# Design review: a nanobody against a GntR-type helix-turn-helix protein

The nanobody covers a mostly helical surface, where exposed aromatic and aliphatic side chains lie among charged ones, and reaches onto the adjoining strands and loop. This surface belongs to an HTH gntR-type domain-containing protein from unclassified Queuovirinae; the sequence may represent one domain of it.

Target sequence: MFDSAYTQLQENILKLLADKQNAEGLTVRKLCNQLKVATVPVEFALGQLMFEKKVKRSTYGRFVKVDVNA

Starting nanobody: QVQLVESGGGLAQAGGSLRLSCAASGRGFNADRMAWFRQPPGKEREFVAAGDFGRGSTYYADSVKGRFTISRDNAKNTVYLQMNSLKPEDTAVYYCAAVQRRGGSIDYFRLYWGQGTQVTVSS

The two are predicted to dock like this:
């Protein structure tokens, strides 16, 4: 059984990063502010998404979604 | 360089208990933001528990709430996972993970993983 709260956090991060307005990426601070979630859960969620190759780091502390059409 | 070493895994019977330890070492490292993940056989790695020990906050997967407790030894860079009421479904390789922020910024963090410790729960 998957933990719905943690899975939902990962899905919400991916949804935000897929938004065209966020093409340059979002920082941890911006993700926390938009999702109303504490920093540590977001940091571990990003870490797992990077391990899964769904997210990567960009410049200035930003994170971007890995382009699935690349 | 940060190293995370898990220990305390092994064989348990259903209903039993195990205590995992994660010893962290490295210059300038602290154990304020630590987590446990696990990878069941043939499945993806999944979140188990996390602690923000600087703020005193903990977070648990629904499947382990009330059974597992994450804690830290303040005198050491060691984090624990107390696992009670074990079920065969808890069988997995358990990984310790850490976030270390660089320059005090939440935007510039590094994620570290341990090598894992096997937990096997038989019925």
């Amino acid at each position: 059984m998957f933990d719905s709260a943690y899975t939902q956090l990962q899905e919400n991060i991916l949804k935000l990063l897929a938004d065209k307005q966020n093409a340059e990426g979002l920082t941890v601070r911006k993700l926390c502010n938009q999702l109303k979630v504490a920093t540590v859960p977001v940091e571990f969620a990003l870490g797992q998404l990077m391990f899964e190759k769904k997210v990567k780091r960009s410049t200035y502390g930003r994170f971007v979604k890995v382009d699935v059409n690349a | 360089q940060v190293q995370l070493v898990e220990s305390g895994g092994g064989l348990a019977q259903a209903g039993g208990s195990l205590r995992l330890s994660c010893a962290a070492s490295g210059r300038g490292f602290n154990a304020d933001r630590m987590a446990w993940f696990r990878q069941p056989p043939g499945k993806e790695r999944e979140f188990v528990a996390a602690g923000d020990f600087g703020r005193g906050s903990t977070y648990y997967a629904d499947s382990v709430k009330g059974r597992f407790t994450i804690s830290r030894d303040n005198a050491k860079n060691t984090v624990y996972l107390q696992m009670n009421s074990l079920k065969p479904e808890d069988t997995a390789v358990y990984y310790c993970a850490a976030v270390q922020r660089r320059g005090g910024s939440i935007d510039y963090f590094r994620l570290y993983w341990g090598q894992g410790t096997q937990v096997t729960v038989s019925s």

Numbering is sequential along each chain and follows no antibody scheme. At the start, binder A35, F37, A50, A97, V99 and L111 surround target F44, while the binder's CDR3 extends across target E43 toward V28 and G61. All structures and outcomes here are computed, and none comes from a binding experiment. Each mutant is made from and compared with the reference, the best design up to that point.

## 1. Y108G

Y108G, in CDR3, is predicted to leave the stability of the complex about unchanged. The tyrosine rests against target Y60 and G61 and hydrogen-bonds to the G61 backbone, whereas glycine makes no lasting contact. Those interactions therefore appear dispensable in the starting design, which remains the reference.

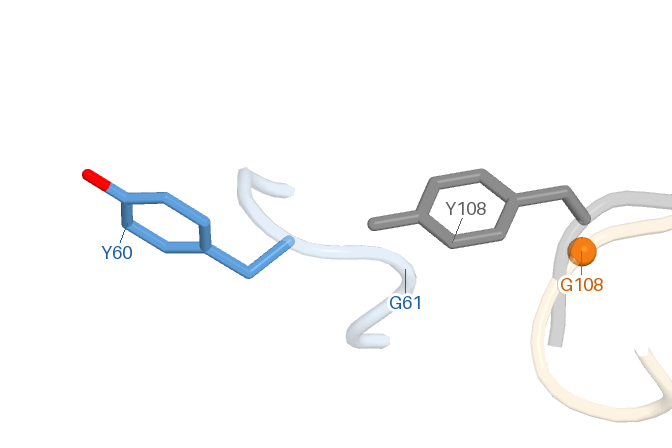
Y108G beside target Y60 and G61, with the old side chain in gray, the new residue in orange and target residues in blue. Only one of the repeated predictions is pictured each time, with dashes for its possible hydrogen bonds; some don't hold up in repeat predictions, and the text doesn't count them.

## 2. R33L, A97L and D107S

Together, R33L in CDR1 and A97L and D107S in CDR3 are predicted to destabilize the complex greatly. In the reference, binder R33 touches target V40, and binder A97 meets target F44. Binder D107 contacts target T27, hydrogen-bonds to the backbone of V28 and R29, and forms a salt bridge with R29. The mutant cannot be placed reliably, so lost charge pairing and crowding by leucine are only possible causes.

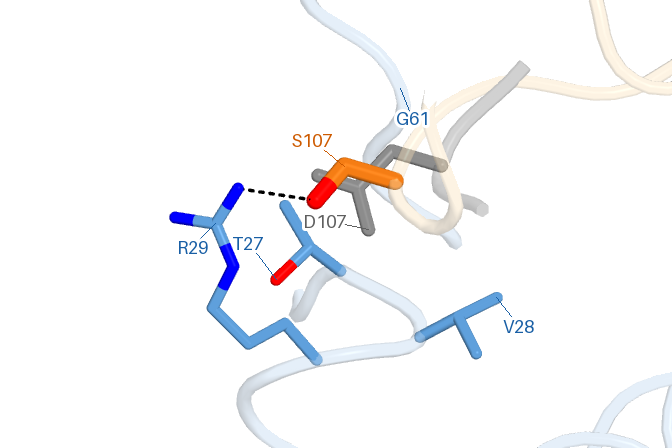
D107S with target T27, V28, R29 and G61.

## 3. D52Y, A97P and F109A

The mutant carrying D52Y in CDR2 with A97P and F109A in CDR3 is predicted to destabilize the complex. Binder F109 normally sits among target V28, E43, L46 and F63, with its backbone hydrogen-bonded to target R57. Alanine removes that ring, while the other substitutions alter residues facing target V40 and F44. No dependable binding mode emerges, and the three effects cannot be separated.

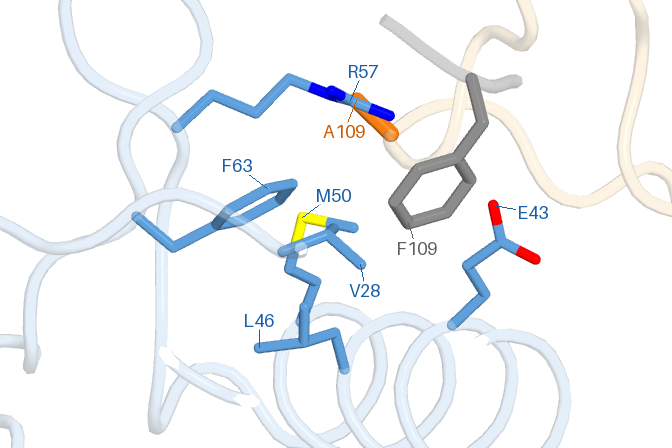
F109A, overlaid on the earlier design's pose, with target V28, E43, L46, M50, R57 and F63.

## 4. F109R

On its own, F109R is predicted to destabilize the complex. It puts a flexible, charged side chain where the CDR3 phenyl ring meets target V28, L46 and F63. The mutant's orientation is uncertain, but these nonpolar neighbours plausibly suit arginine poorly, even with target E43 nearby.

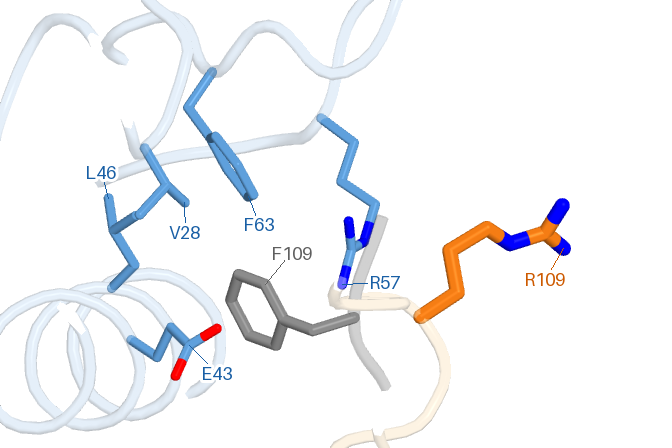
F109R, overlaid on the earlier design's pose, with target V28, E43, L46, R57 and F63.

## 5. Y108W

Y108W is predicted neither to stabilize nor to destabilize the complex appreciably. Tryptophan keeps contact with target Y60 and G61 and reaches R57, but lacks the hydrogen bond to G61. Nearby, target V28 gains packing from binder D107 and loses it from binder F109. Enlarging the ring seems to matter as little as removing it, and the reference stays the same.

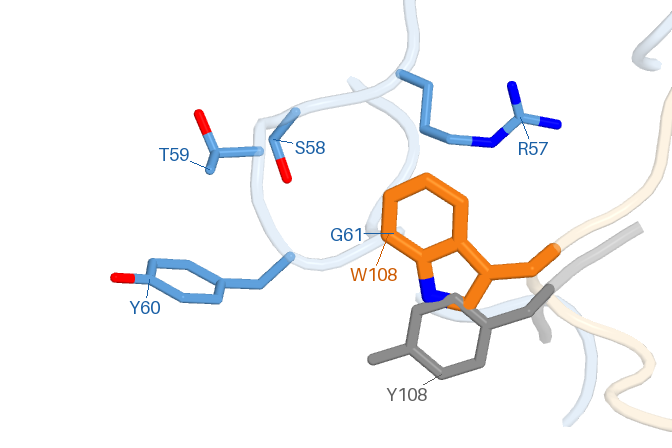
Y108W alongside target R57, S58, T59, Y60 and G61.

## 6. F109Y

Adding a hydroxyl through F109Y is predicted to destabilize the complex. The original ring lies against target V28, E43, L46 and F63, whereas the tyrosine mutant has no trustworthy placement. Taken with the arginine result, this suggests a site with little tolerance for extra length or polarity.

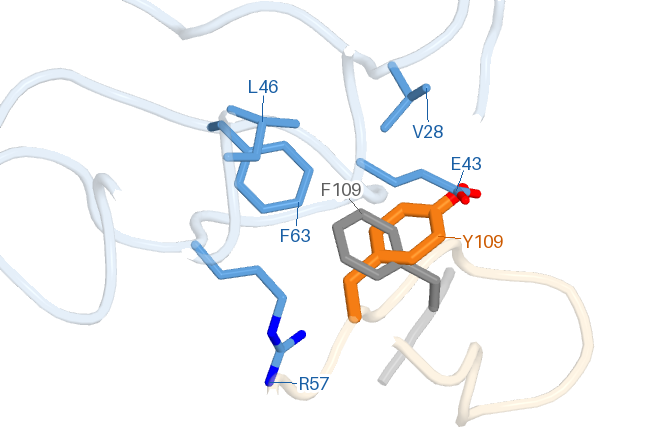
F109Y with target V28, E43, L46, R57 and F63.

## 7. R55A

R55A, in CDR2, is predicted to stabilize the complex. The arginine only grazes target A38, and alanine has no persistent contact; elsewhere, binder framework residue W113 comes to rest against target F51. Removing a long, charged side chain from the rim may let the nanobody settle better, although the local contacts do not explain the gain. R55A is carried forward in the new reference.

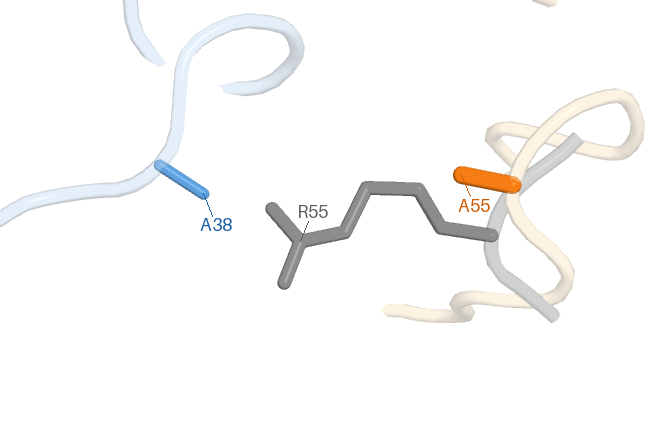
R55A near target A38.

## 8. A50N, Y59D and R101L

Combining A50N and Y59D in CDR2 with R101L in CDR3 is predicted to destabilize the complex severely. In the reference, binder A50 meets target F44, binder Y59 covers target A38 and P41, and binder R101 forms a salt bridge with target E43. The mutant makes packing positions more polar and removes the bridging charge. Any of these changes could contribute, and its position on the target is unresolved.

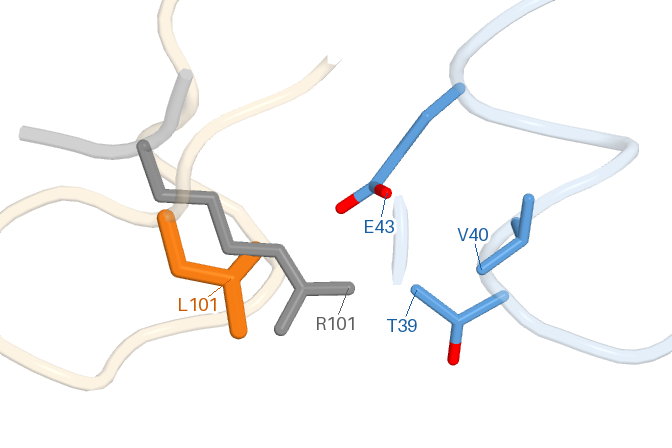
R101L with target T39, V40 and E43.

## 9. A35Y, R101P and F109Y

A large destabilization of the complex is predicted for A35Y in CDR1 with R101P and F109Y in CDR3. Tyrosine replaces a small side chain next to target F44, and proline both removes the salt bridge partner of target E43 and constrains the loop. F109Y is already unfavorable alone in the starting design. The mutant has no reliable docked structure, and each substitution's share is unknown.

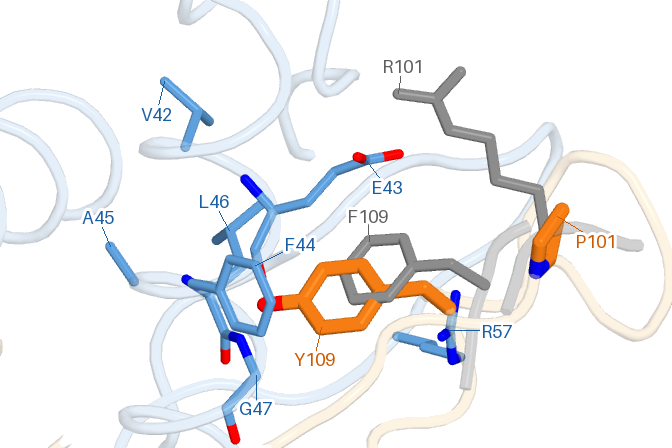
F109Y and R101P, overlaid on the earlier design's pose, with target V42 through G47 and R57.

## 10. V99A, I106E and L111F

The CDR3 substitutions V99A, I106E and L111F are jointly predicted to destabilize the complex. Binder A99 still meets target E43 and F44, but E106 gives up the isoleucine's contacts with target V28, R29 and T39. Binder F111 keeps target G47 and exchanges F44 for E43.

Target E43 also switches its salt bridge from binder R101 to R33, and binder D107 and Y108 lose their hydrogen bonds to the target backbone. The spread of these changes suggests a shifted CDR3.

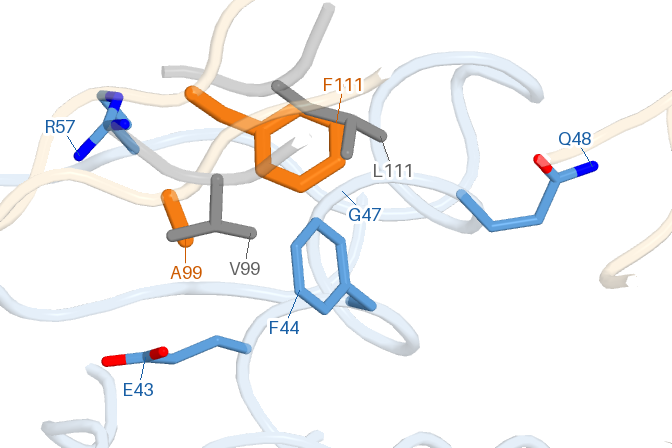
L111F and V99A with target E43, F44, G47, Q48 and R57.

## 11. D52N

D52N, in CDR2, is predicted to destabilize the complex. Aspartate and asparagine both touch target V40, so the local packing offers no explanation. Farther away, binder W113 loses target F51, while binder D62 moves away from the like charge of target D3. The aspartate's charge may help organize the binder's own loops, though that is conjecture.

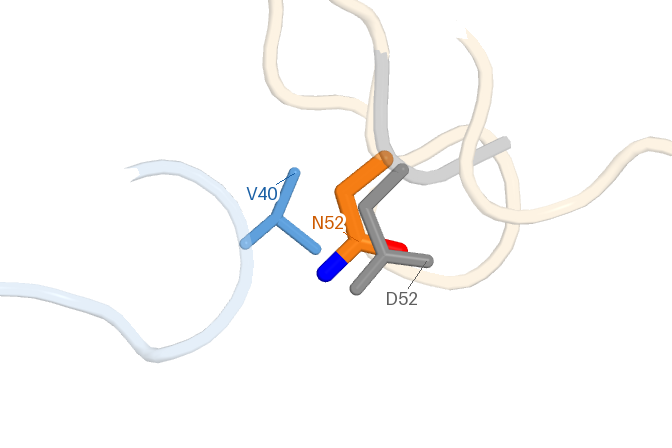
D52N next to target V40.

## 12. R33F, D107Y and F109W

Introducing R33F in CDR1 with D107Y and F109W in CDR3 is predicted to destabilize the complex strongly. Reference R33 contacts target V40, D107 hydrogen-bonds to the backbone of target V28, and F109 fills a site that now includes target M50. Bulky rings could disrupt both the hydrogen bonding and the fit, but the mutant's binding mode is too uncertain to tell.

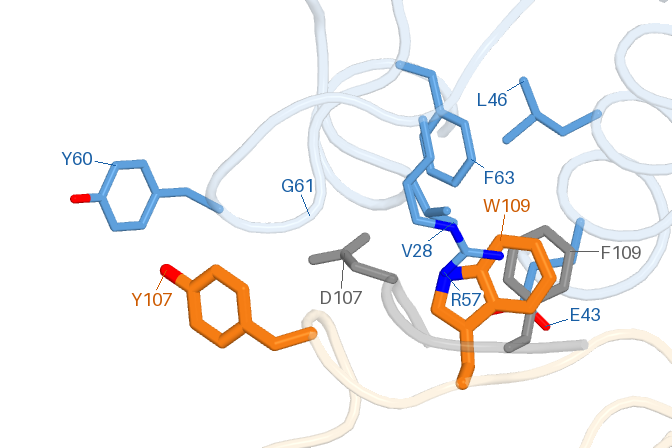
F109W and D107Y with target V28, E43, L46, R57, Y60, G61 and F63.

## 13. A98V

At the base of CDR3, A98V is predicted to stabilize the complex. Both alanine and valine make only glancing contact with target F44, so the interface does not account for the result. An effect on the binder's own packing or loop shape is possible. The reference now carries R55A and A98V.

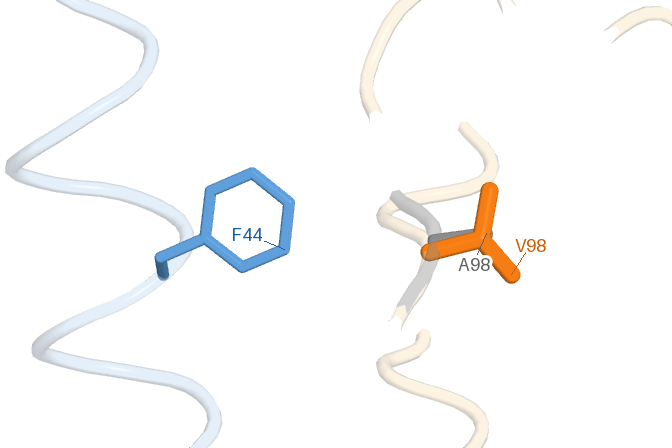
A98V near target F44.

## 14. A97S

The neighbouring CDR3 substitution A97S is predicted to destabilize the complex. In this reference the alanine only brushes target F44, as does serine, and binder D62 gains contact with target D3. These contacts reveal no clear cause, though a hydroxyl may be poorly accommodated in the nonpolar surroundings of target F44.

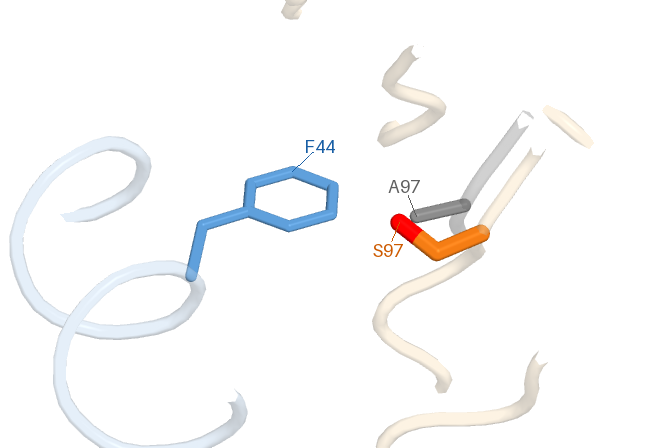
A97S near target F44.

## 15. Y108N

Y108N, in CDR3, is predicted to destabilize the complex. The tyrosine's packing and hydrogen bond at target G61 give way to a marginal contact with target R57. Binder D107 trades target G61 for F63, binder R45 loses its backbone hydrogen bond to target Q48, and binder W113 leaves target F51.

Because glycine is tolerated here in the starting design, loss of the ring is an insufficient explanation. The cost may be specific to asparagine or to the changed reference.

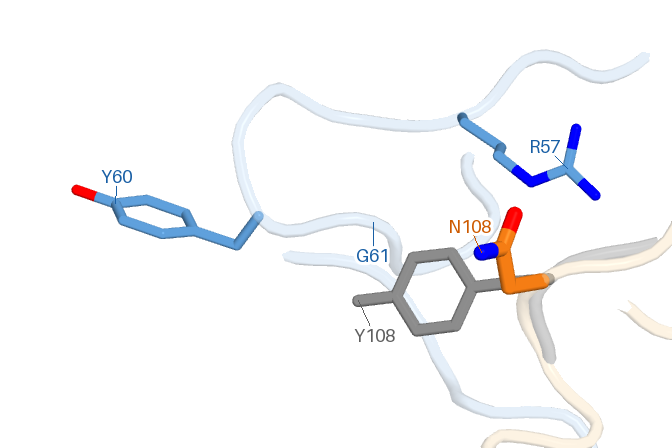
Y108N with target R57, Y60 and G61.

## 16. V98A, S105N and L111V

Made together in CDR3, V98A, S105N and L111V are predicted to stabilize the complex. The restored binder A98 still skims target F44, N105 drops the serine's faint contact with target E43, and V111 retains the leucine's contacts with target F44 and G47.

Binder R45 replaces its backbone hydrogen bond to target Q48 with a side-chain hydrogen bond and packing. Target Y6 passes from binder F37 to Y59, and binder W113 loses target F51. The smaller valine may seat better against the helix, but no substitution is isolated. All three enter the reference alongside R55A.

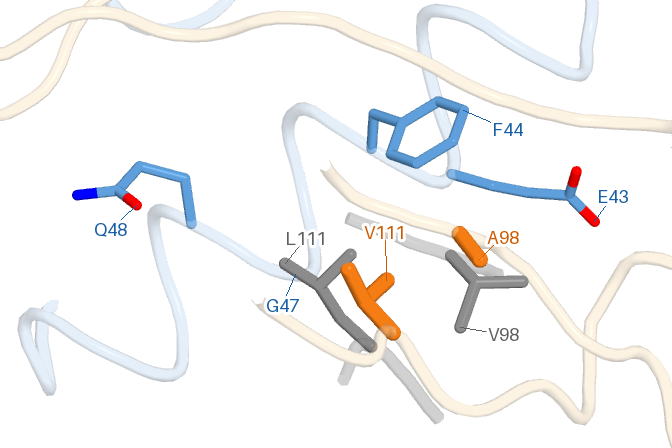
L111V and V98A with target E43, F44, G47 and Q48.

## 17. V99G, R101D and F109L

V99G, R101D and F109L, all in CDR3, are predicted to destabilize the complex greatly. Glycine retains little of the valine's contact with target E43 and F44, and aspartate cannot reproduce the arginine's salt bridge to E43. Leucine keeps target E43 and the backbone hydrogen bond to target R57, but no longer reaches L46, M50 or F63. Binder R33 pairs with target E43 instead, apparently without offsetting the combined losses.

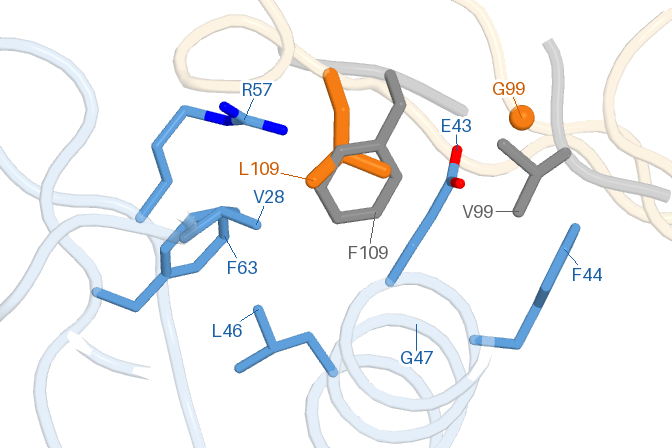
F109L and V99G with target V28, E43, F44, L46, G47, R57 and F63.

## 18. V99F

By itself, V99F in CDR3 is predicted to destabilize the complex severely. The ring keeps the valine's contacts with target E43 and F44 and adds G47. Around it, binder R33 leaves target V40 for a salt bridge with E43, target F44 loses binder F37 while gaining A50, and binder R45 reverts to a backbone hydrogen bond with target Q48. The extra bulk probably disturbs the fit at the centre of the interface.

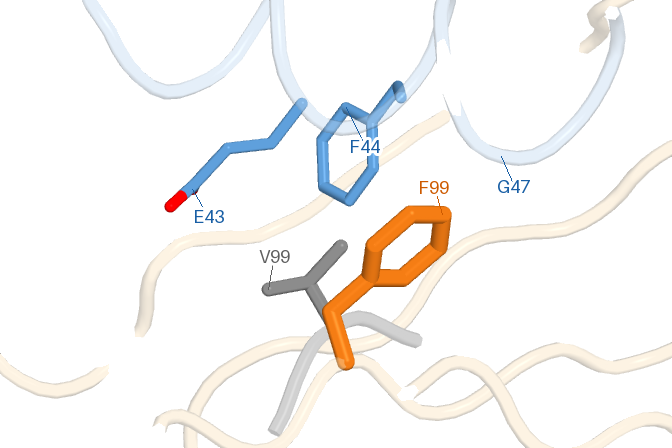
V99F with target E43, F44 and G47.

## The resulting design and what the target wants

The best design is mutant 16, which differs from the start by R55A, S105N and L111V. It is predicted to form a far more stable complex than the starting nanobody, with moderate confidence in the modelled interface.

Final nanobody: QVQLVESGGGLAQAGGSLRLSCAASGRGFNADRMAWFRQPPGKEREFVAAGDFGAGSTYYADSVKGRFTISRDNAKNTVYLQMNSLKPEDTAVYYCAAVQRRGGNIDYFRVYWGQGTQVTVSS

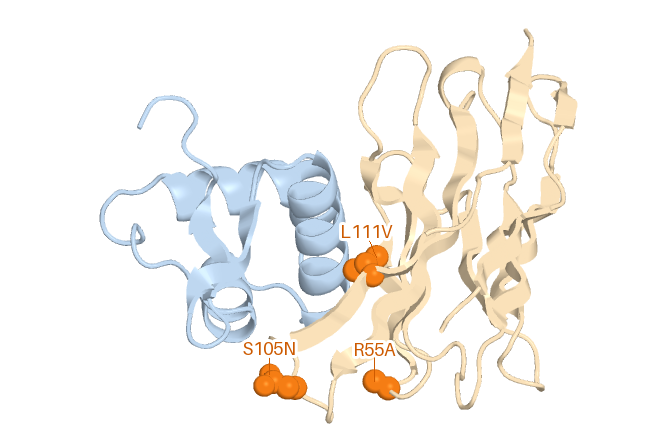
The whole final complex, with the target in pale blue, the binder in pale orange and the side chains that differ from the start as orange spheres.

The predictions favor compact, nonpolar side chains around target F44. Binder A35, A97, V99 and V111 supply them, next to the framework ring of F37. Single substitutions argue against serine at 97 and especially phenylalanine at 99, while support for valine at 111 comes only from a combined mutant.

At binder position 109, the predictions favor phenylalanine, which lies against target E43, L46, M50 and F63. Arginine and tyrosine are each unfavorable, and alanine, leucine and tryptophan appear only in unfavorable combinations.

Among the binder's polar residues, aspartate is preferred to asparagine at 52. Binder R101, paired with target E43, and binder D107, hydrogen-bonded to the backbone of target V28, also look worth keeping, as does the nonpolar binder I106 beside target V28 and R29. Evidence for those three comes from combined substitutions.

The rim allows more freedom: alanine is favored over arginine at binder position 55, and 108 accepts glycine or tryptophan in the starting design, though asparagine is unfavorable in a later one. Overall, the predictions favor preserving the binder's F109 ring and its charge pairing with target E43, while avoiding added bulk or polarity over target F44.